Designing a nanobody against a CB1 cannabinoid receptor-interacting protein 1-like protein

A lone phenylalanine stands out in the site considered here, a patch of strands and loops otherwise rich in charged and polar residues. It belongs to the target, CB1 cannabinoid receptor-interacting protein 1-like from the abalone Haliotis, whose sequence below may be just one domain of the protein. The binder is a 121-residue nanobody. All structures and outcomes here are computed predictions, and none has been tested by experiment.

Target sequence: MASNFKVFLAFTKQPKDEPVYQKQDGQRFSVCNTIKLNVNSTYTVSVVIRPQRTLLRLQIQGENLGLNQVKPERDDDDSCKYQASWVTVGFEQSKSAERKELPVVLEMSNGVYMKLALQCKFYPEEETQHCHWGQPLHNIEYECNVPDGCTYVDITSTKLL

Starting nanobody: QVQLQESGGGLVQPGGSLRLSCAASGRILSNNSVSWFRQAPGKEREFVATASVSDVAAFYADSVQGRFTVSRDNAKNTVYLQMNSLKPEDTAVYYCAISRLGFFSPFERYWGQGTQVTVSS

Co-folded model of the target and the binder:
């Protein structure tokens, strides 16, 4: 089992299955990019892991999501693809200068876990003018390593596309 | 490289039904969300329905809710749009589109060529 792998994370908003947006916050916050989301909205969360590793659980803000594994488009694709539905029920819209940390946990085979903290801003349901200001966020690519003897994932690089 | 083929359009009277098909090679349709859009003359392309990859999720525009149904046949790599109780307002060119997430490229939406649906007495 390779100790180095990549994880791709993506959010698409239903019903049109469109990517969410991001904006550059500069150095005003601990993270320079903010993911823009609506409250009371349904998202598809996609996870791709390469080379293949089994994803057992996907948790967002303490909620375990129902995972569906999707076969790769090609038989020679050395990846695993998973999707889950996530509904932003119970979130409050953010104030103008507010950013929320969204914890995400991926539990993989052999007790390996990956913890993410996504910087987000929540907009009113169906609000698009500000929520869609910025660049589309196509995916987040994490370069990952599991150090010898450890069960946690060390993230060595993060790229937003 | 991605080629989508819609079929099943035609002329139908108000209240009638049509079944549209969207086909592609390989597992492209079973691996990705598939959406139907339509475009009437002089109007912008508008959303109709989405079939997500998961078995439980289908989404519809308000104007077609309860009349149109999306379904998948993954063995045939085909997605269907069943259109019932058709109205003149449903007249448009209908497009299927897939949304692809890849490791090496941005999210992209790929479109078919379109199939004409005409609802007229």
């Amino acid at each position: 089992m390779a100790s180095n792998f990549k994880v791709f994370l993506a959010f698409t908003k239903q019903p049109k299955d469109e990517p969410v947006y991001q904006k550059q916050d500069g150095q005003r916050f601990s993270v320079c990019n903010t993911i823009k989301l609506n409250v009371n909205s349904t998202y598809t969360v996609s996870v791709v892991i390469r080379p293949q590793r089994t994803l057992l659980r996907l948790q967002i803000q303490g909620e375990n999501l129902g995972l569906n594994q999707v076969k790769p488009e090609r038989d020679d694709d050395d990846s695993c693809k998973y999707q889950a539905s996530w509904v932003t029920v119970g979130f409050e819209q953010s104030k103008s200068a507010e950013r929320k940390e969204l914890p995400v946990v991926l539990e993989m085979s052999n007790g390996v876990y990956m913890k993410l903290a996504l910087q987000c801003k929540f907009y009113p349901e169906e609000e698009t003018q500000h929520c869609h200001w910025g660049q589309p966020l196509h995916n987040i690519e994490y370069e990952c390593n599991v150090p010898d003897g450890c069960t946690y994932v060390d993230i060595t690089s993060t790229k937003l596309l | 490289q991605v080629q989508l083929q819609e079929s099943g359009g035609g002329l139908v009277q108000p209240g009638g039904s049509l079944r549209l098909s969207c086909a592609a090679s390989g597992r492209i349709l079973s691996n990705n969300s598939v959406s139907w859009f339509r475009q009437a003359p002089g109007k912008e392309r508008e959303f109709v329905a989405t079939a997500s990859v998961s078995d439980v999720a289908a989404f519809y525009a308000d104007s077609v809710q309860g009349r149109f149904t999306v379904s998948r046949d993954n063995a045939k790599n085909t997605v269907y749009l069943q259109m019932n109780s058709l109205k003149p307002e449903d007249t448009a060119v209908y497009y299927c589109a897939i949304s692809r997430l890849g490791f090496f490229s941005p999210f992209e939406r790929y479109w078919g060529q379109g199939t004409q649906v005409t609802v007229s007495s």

Residues are numbered sequentially along each chain, without an antibody numbering scheme. Every change is made in the nanobody, in one of its binding loops, CDR1, CDR2 or CDR3. Each variant is compared with the parent sequence, meaning the best design so far. The first parent sequence is the starting nanobody, which cannot be placed reliably on the target.

1. Q: F104→R + F107→D replaces two aromatic CDR3 residues, neither with known contacts, by charged ones. What does this do to the prediction? A: Predicted binding is weaker, and the parent sequence stays. The variant has no dependable placement either, so contacts cannot explain the result or apportion it between the changes.

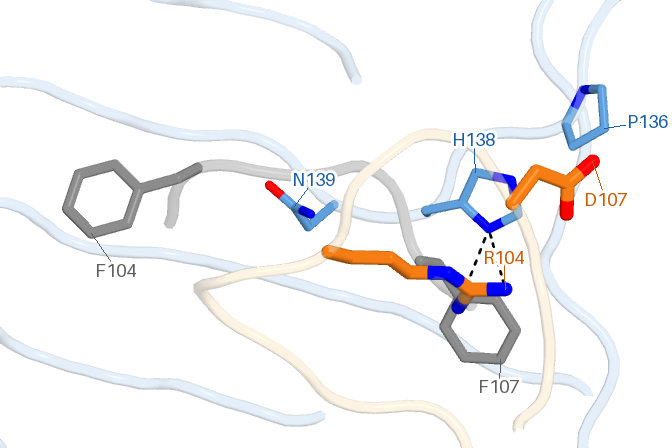
F104→R + F107→D near target P136, H138 and N139, with the old binder overlaid on the new pose; in the close-ups, old side chains are gray, new ones orange and target residues blue. Only one of the repeated predictions is pictured each time, with dashes for its possible hydrogen bonds; some don't hold up in repeat predictions, and the text doesn't count them.

2. Q: P106→A removes a backbone-stiffening proline from CDR3, again with no contacts to go on. How does a freer loop fare? A: It comes out behind in the prediction and is dropped. Its position on the target remains uncertain. The proline may help shape the loop, but no contacts support that guess.

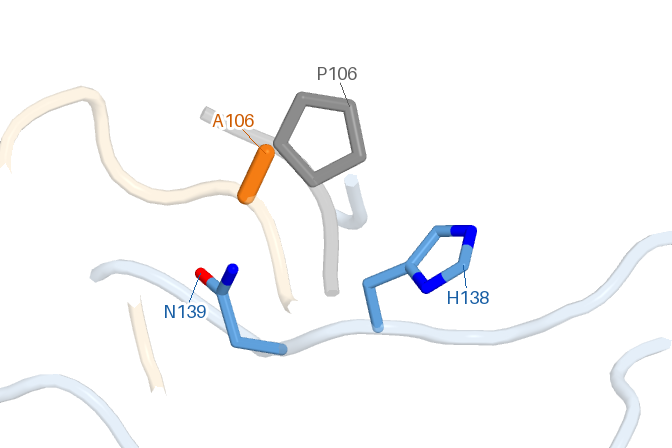
P106→A with target H138 and N139.

3. Q: S33→D puts a negative charge in CDR1, replacing a serine whose partners are unknown at this stage. What follows? A: The change is predicted to be harmful and is discarded. With neither version reliably docked, no structural reason can be given.

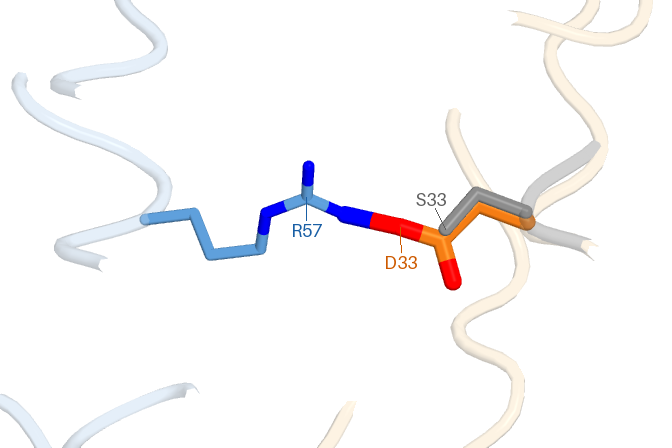
S33→D near target R57, with the old binder overlaid on the new pose.

4. Q: A57→L enlarges a CDR2 alanine that has no established contacts. What does the extra hydrocarbon do? A: The modelled interface improves, and the variant becomes the parent sequence. The nanobody now settles into a credible position, yet L57 only grazes target S85. So small a contact hardly explains the gain, and the effect may be indirect, through the shape of CDR2.

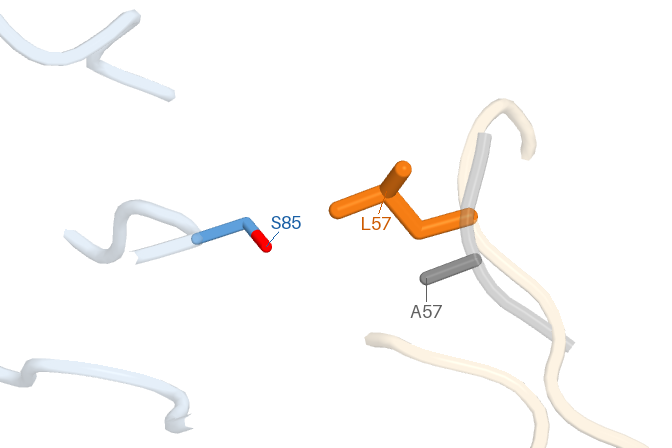
A57→L with target S85.

5. Q: N31→S + F103→L shrinks two side chains. In CDR1, N31 rests against target V70 and E73, hydrogen bonds to the backbone of K71, and bonds to K81 through both side chain and backbone. In CDR3, F103 has no lasting contact. How does the smaller pair compare? A: Predicted binding is stronger, and both changes are carried forward. S31 gives up V70 and the side-chain bond to K81 but keeps the other contacts. L103 nestles against target F8 and V48. Nearby, the backbone of binder G102 gains a hydrogen bond to target N139, while binder L101 loses touch with that residue. Leucine plausibly fits the hydrophobic patch better than the flat ring does, though neither change is tested alone.

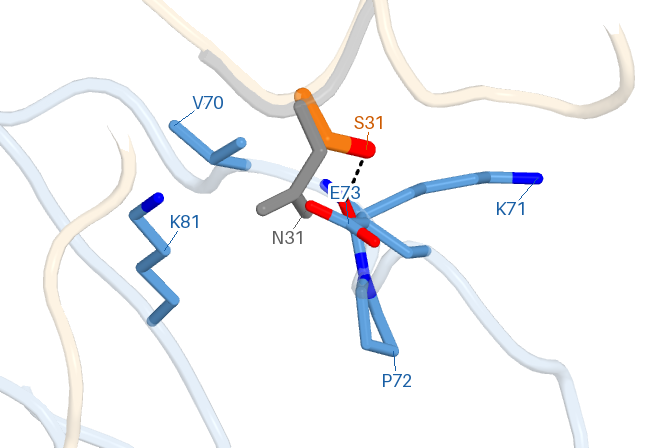
N31→S with target V70, K71, P72, E73 and K81.

6. Q: V56→S + L101→R makes two hydrophobic positions polar. V56 in CDR2 makes no regular contact, and L101 in CDR3 lies against target A10. What is the result? A: The pair is predicted to be advantageous and joins the parent sequence. S56 also stays clear of the target. R101 keeps the A10 contact, adds one with N139 and hydrogen bonds to the backbone of H138. Binder L103 now reaches target R50, while binder S31 loses its backbone bond to K81. Arginine's long stem can pack much as leucine does while its tip donates hydrogen bonds, which may explain the gain, but S56 could contribute too.

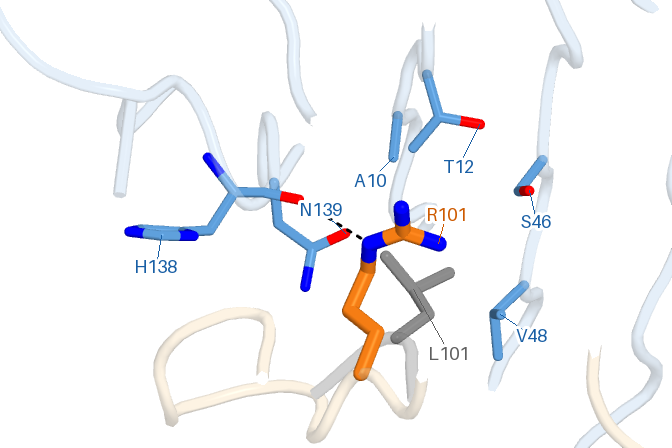
L101→R with target A10, T12, S46, V48, H138 and N139.

7. Q: F59→S + P106→S swaps two ring-bearing residues for serine. F59 in CDR2 covers target Q14, P15 and T42, and P106 leans on target H138. How does the interface respond? A: The modelled interface deteriorates sharply, so the parent sequence is unchanged. The nanobody can no longer be placed reliably. Serine probably cannot replace the nonpolar surface of either ring, although the two losses cannot be separated here.

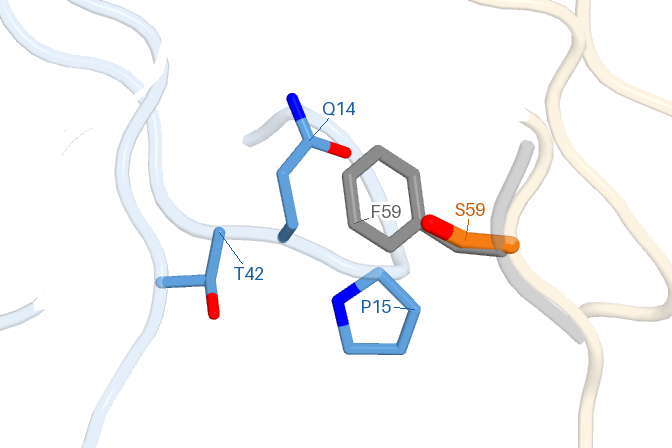
F59→S with target Q14, P15 and T42, the variant overlaid on the parent sequence's pose.

8. Q: S30→R puts a long, positive side chain in CDR1, where the serine has no consistent contact with the target. How does it do? A: It comes out ahead in the prediction and is kept. R30 lies along target K71, hydrogen bonds to the backbone of P72 and forms a salt bridge with D75. Its neighbours adjust: binder R27 loses its contacts with P72 and E73, and binder S31 trades packing against E73 for a hydrogen bond to that residue's backbone. The likely advantage is that arginine can reach both an acid and a backbone carbonyl on this target loop.

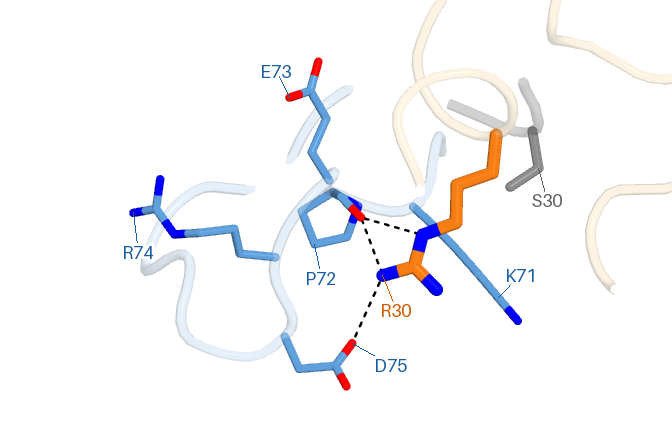
S30→R with target K71, P72, E73, R74 and D75.

9. Q: I28→N exchanges a CDR1 isoleucine, which sits against target E73, for a polar residue of similar size. What happens beside that glutamate? A: Predicted binding is much weaker, and the change is rejected. The model no longer finds a dependable arrangement. Isoleucine may cover the nonpolar stem of the glutamate or brace CDR1, and asparagine would do either poorly. A charged neighbour does not always call for a polar partner.

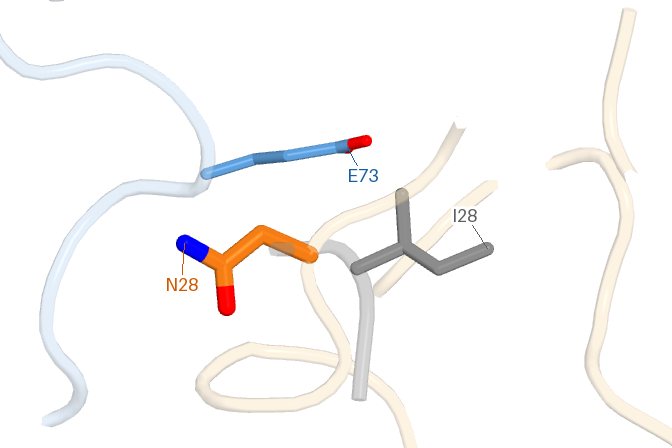
I28→N with target E73.

10. Q: F59→M keeps a large hydrophobic residue in CDR2 but removes the ring that meets target Q14, P15 and T42. How does a flexible chain compare? A: The change is predicted to be very damaging, and F59 stays. M59 still touches Q14 and P15 but misses T42. In CDR3, L103 loses a backbone hydrogen bond to target N139, while F107 picks up target T12. Together with variant 7, this suggests that the position needs the broad, rigid face of the ring, which suits stacking against a proline.

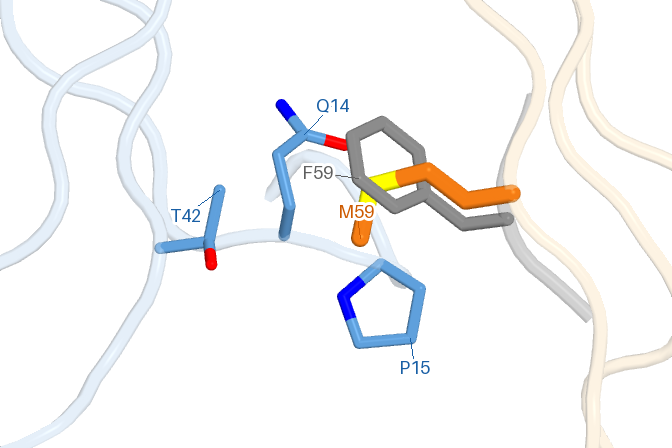
F59→M with target Q14, P15 and T42.

11. Q: S33→D returns, now in a parent sequence where S33 hydrogen bonds to target D17. What does it do in this setting? A: The variant falls far behind in the prediction and is set aside. It has no trustworthy placement. Aspartate would remove a hydrogen bond donor and bring two negative charges together, so repulsion from D17 is the likely cause.

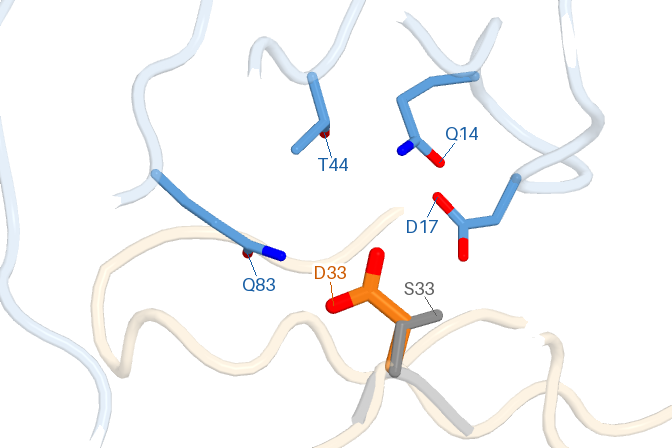
S33→D with target Q14, D17, T44 and Q83, the variant overlaid on the parent sequence's pose.

12. Q: R27→Q + P106→M alters CDR1 and CDR3 together. R27 forms a salt bridge with target D75, and P106 rests on target H138. Where does this leave the design? A: Predicted binding is far weaker, and neither change is kept. Q27 merely brushes E73 and D75. M106 still meets H138, but binder G102 and L103 both lose their backbone hydrogen bonds to N139. New contacts from binder S31, V53 and S99 to target E73, Q83 and D17, respectively, do not compensate. The lost salt bridge, a CDR3 loosened without its proline, or both could be responsible.

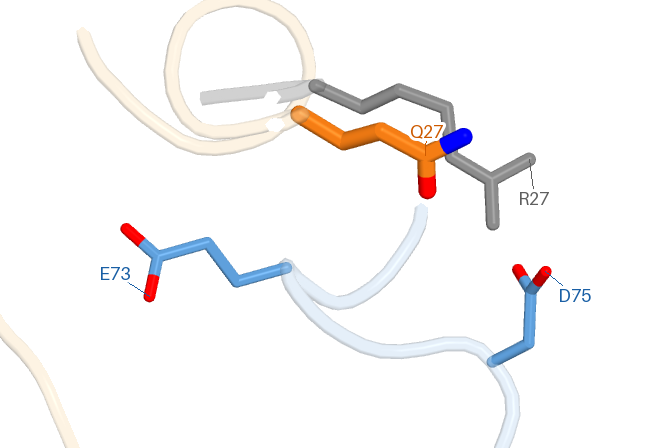
R27→Q with target E73 and D75.

13. Q: S35→I + L57→V enlarges one side chain and shortens another. S35 in CDR1 lightly touches target K16, and L57 just reaches target S85. What is the net effect? A: The pair is predicted to be harmful, leaving the parent sequence in place. I35 presses against target D17, and V57 has no lasting contact. The hydrogen bonds from binder S33 to D17 and from the L103 backbone to N139 disappear. Isoleucine may crowd the aspartate away from its polar partner, though shortening residue 57 may also cost something.

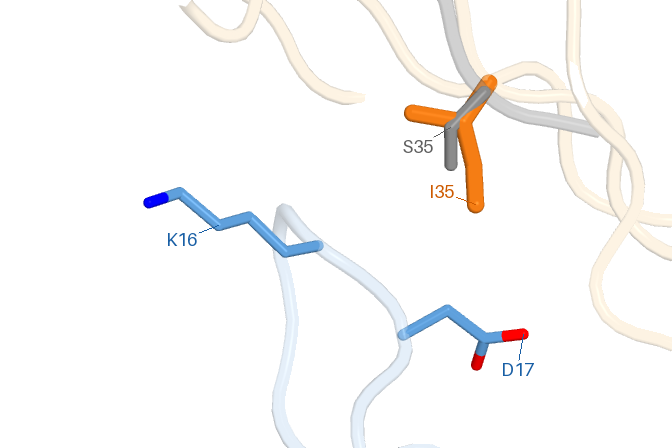
S35→I with target K16 and D17.

14. Q: S31→T + R100→E adds a methyl group in CDR1 and reverses a charge in CDR3. S31 hydrogen bonds to the backbone of target K71 and E73, and R100 forms a salt bridge with E73. How does the variant fare? A: The modelled interface deteriorates badly, and both changes are dropped. The nanobody's placement becomes uncertain. A glutamate facing E73 would turn attraction into repulsion, which seems the likelier cause, but threonine might also crowd the target loop.

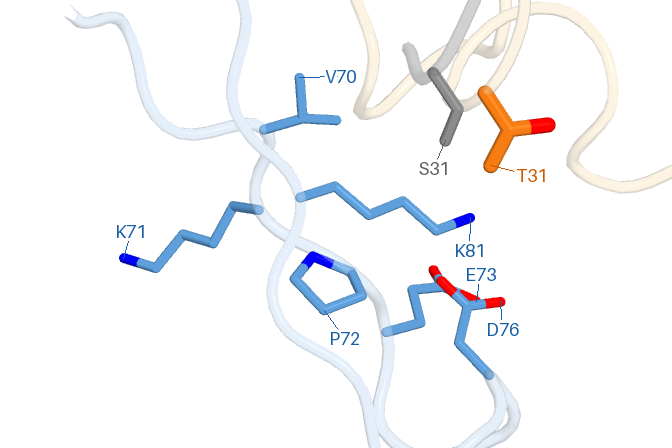
S31→T with target V70, K71, P72, E73, D76 and K81.

15. Q: S99→N + F104→Y makes two modest additions to CDR3. S99 skims target D17, and F104 lies against target F8. What do an amide and a hydroxyl bring? A: The variant comes out ahead in the prediction, and both changes are adopted. N99 makes only glancing contact with target K16 and D17. Y104 keeps F8, adds packing with E141 and L161, and hydrogen bonds to K6 and E141. Binder R101 shifts from A10 and N139 to H138, binder F107 gives up packing with H138, and both F107 and R109 gain contact with target E18. Tyrosine plausibly suits a hydrophobic spot with a charged rim, though its share of the gain is not isolated.

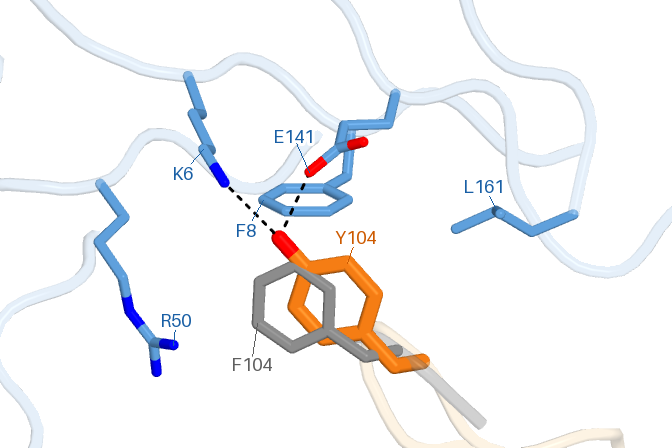
F104→Y with target K6, F8, R50, E141 and L161.

Variant 15 is the best design overall. It carries S30→R + N31→S + V56→S + A57→L + S99→N + L101→R + F103→L + F104→Y, comes out far ahead of the starting nanobody in the prediction, and has a confidently modelled interface.

Final nanobody: QVQLQESGGGLVQPGGSLRLSCAASGRILRSNSVSWFRQAPGKEREFVATASVSDSLAFYADSVQGRFTVSRDNAKNTVYLQMNSLKPEDTAVYYCAINRRGLYSPFERYWGQGTQVTVSS

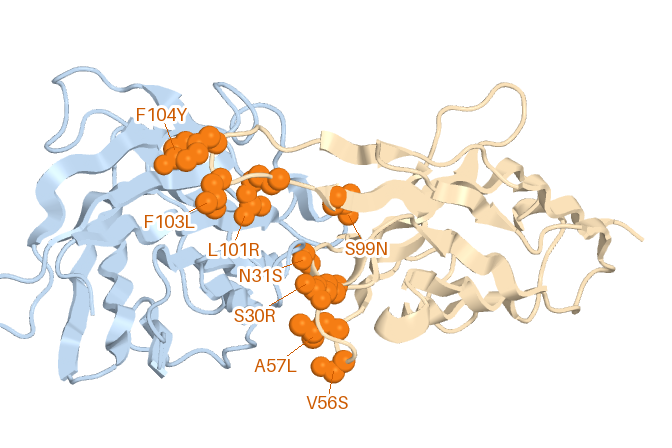
The whole final complex, with the target in pale blue, the binder in pale orange and the side chains that differ from the start as orange spheres.

What does this target want from a binder? At its loop from K71 to D75, the predictions favor positive charge: binder R27 and R30 pair with D75, and R100 with E73. Alongside them go a hydrophobic I28 and a small S31 that bonds to the target backbone.

Around target F8, they favor nonpolar packing from binder L103 and Y104, with the tyrosine hydroxyl reaching K6 and E141. Target H138 and N139 take hydrogen bonds from the CDR3 backbone and from R101, and proline remains the preferred residue at binder position 106.

Along target Q14 to P19, they favor the aromatic ring of binder F59, supported in the final model by framework F47 and by F107. Binder S33 donates a hydrogen bond to D17, and R109 forms a salt bridge with E18.

The predictions argue against acids facing target D17 or E73, a polar replacement for binder I28, and loss of the F59 ring. Less certainly, since these changes are only tested in pairs, they also disfavor bulk at binder position 35 and removing the charge of R27.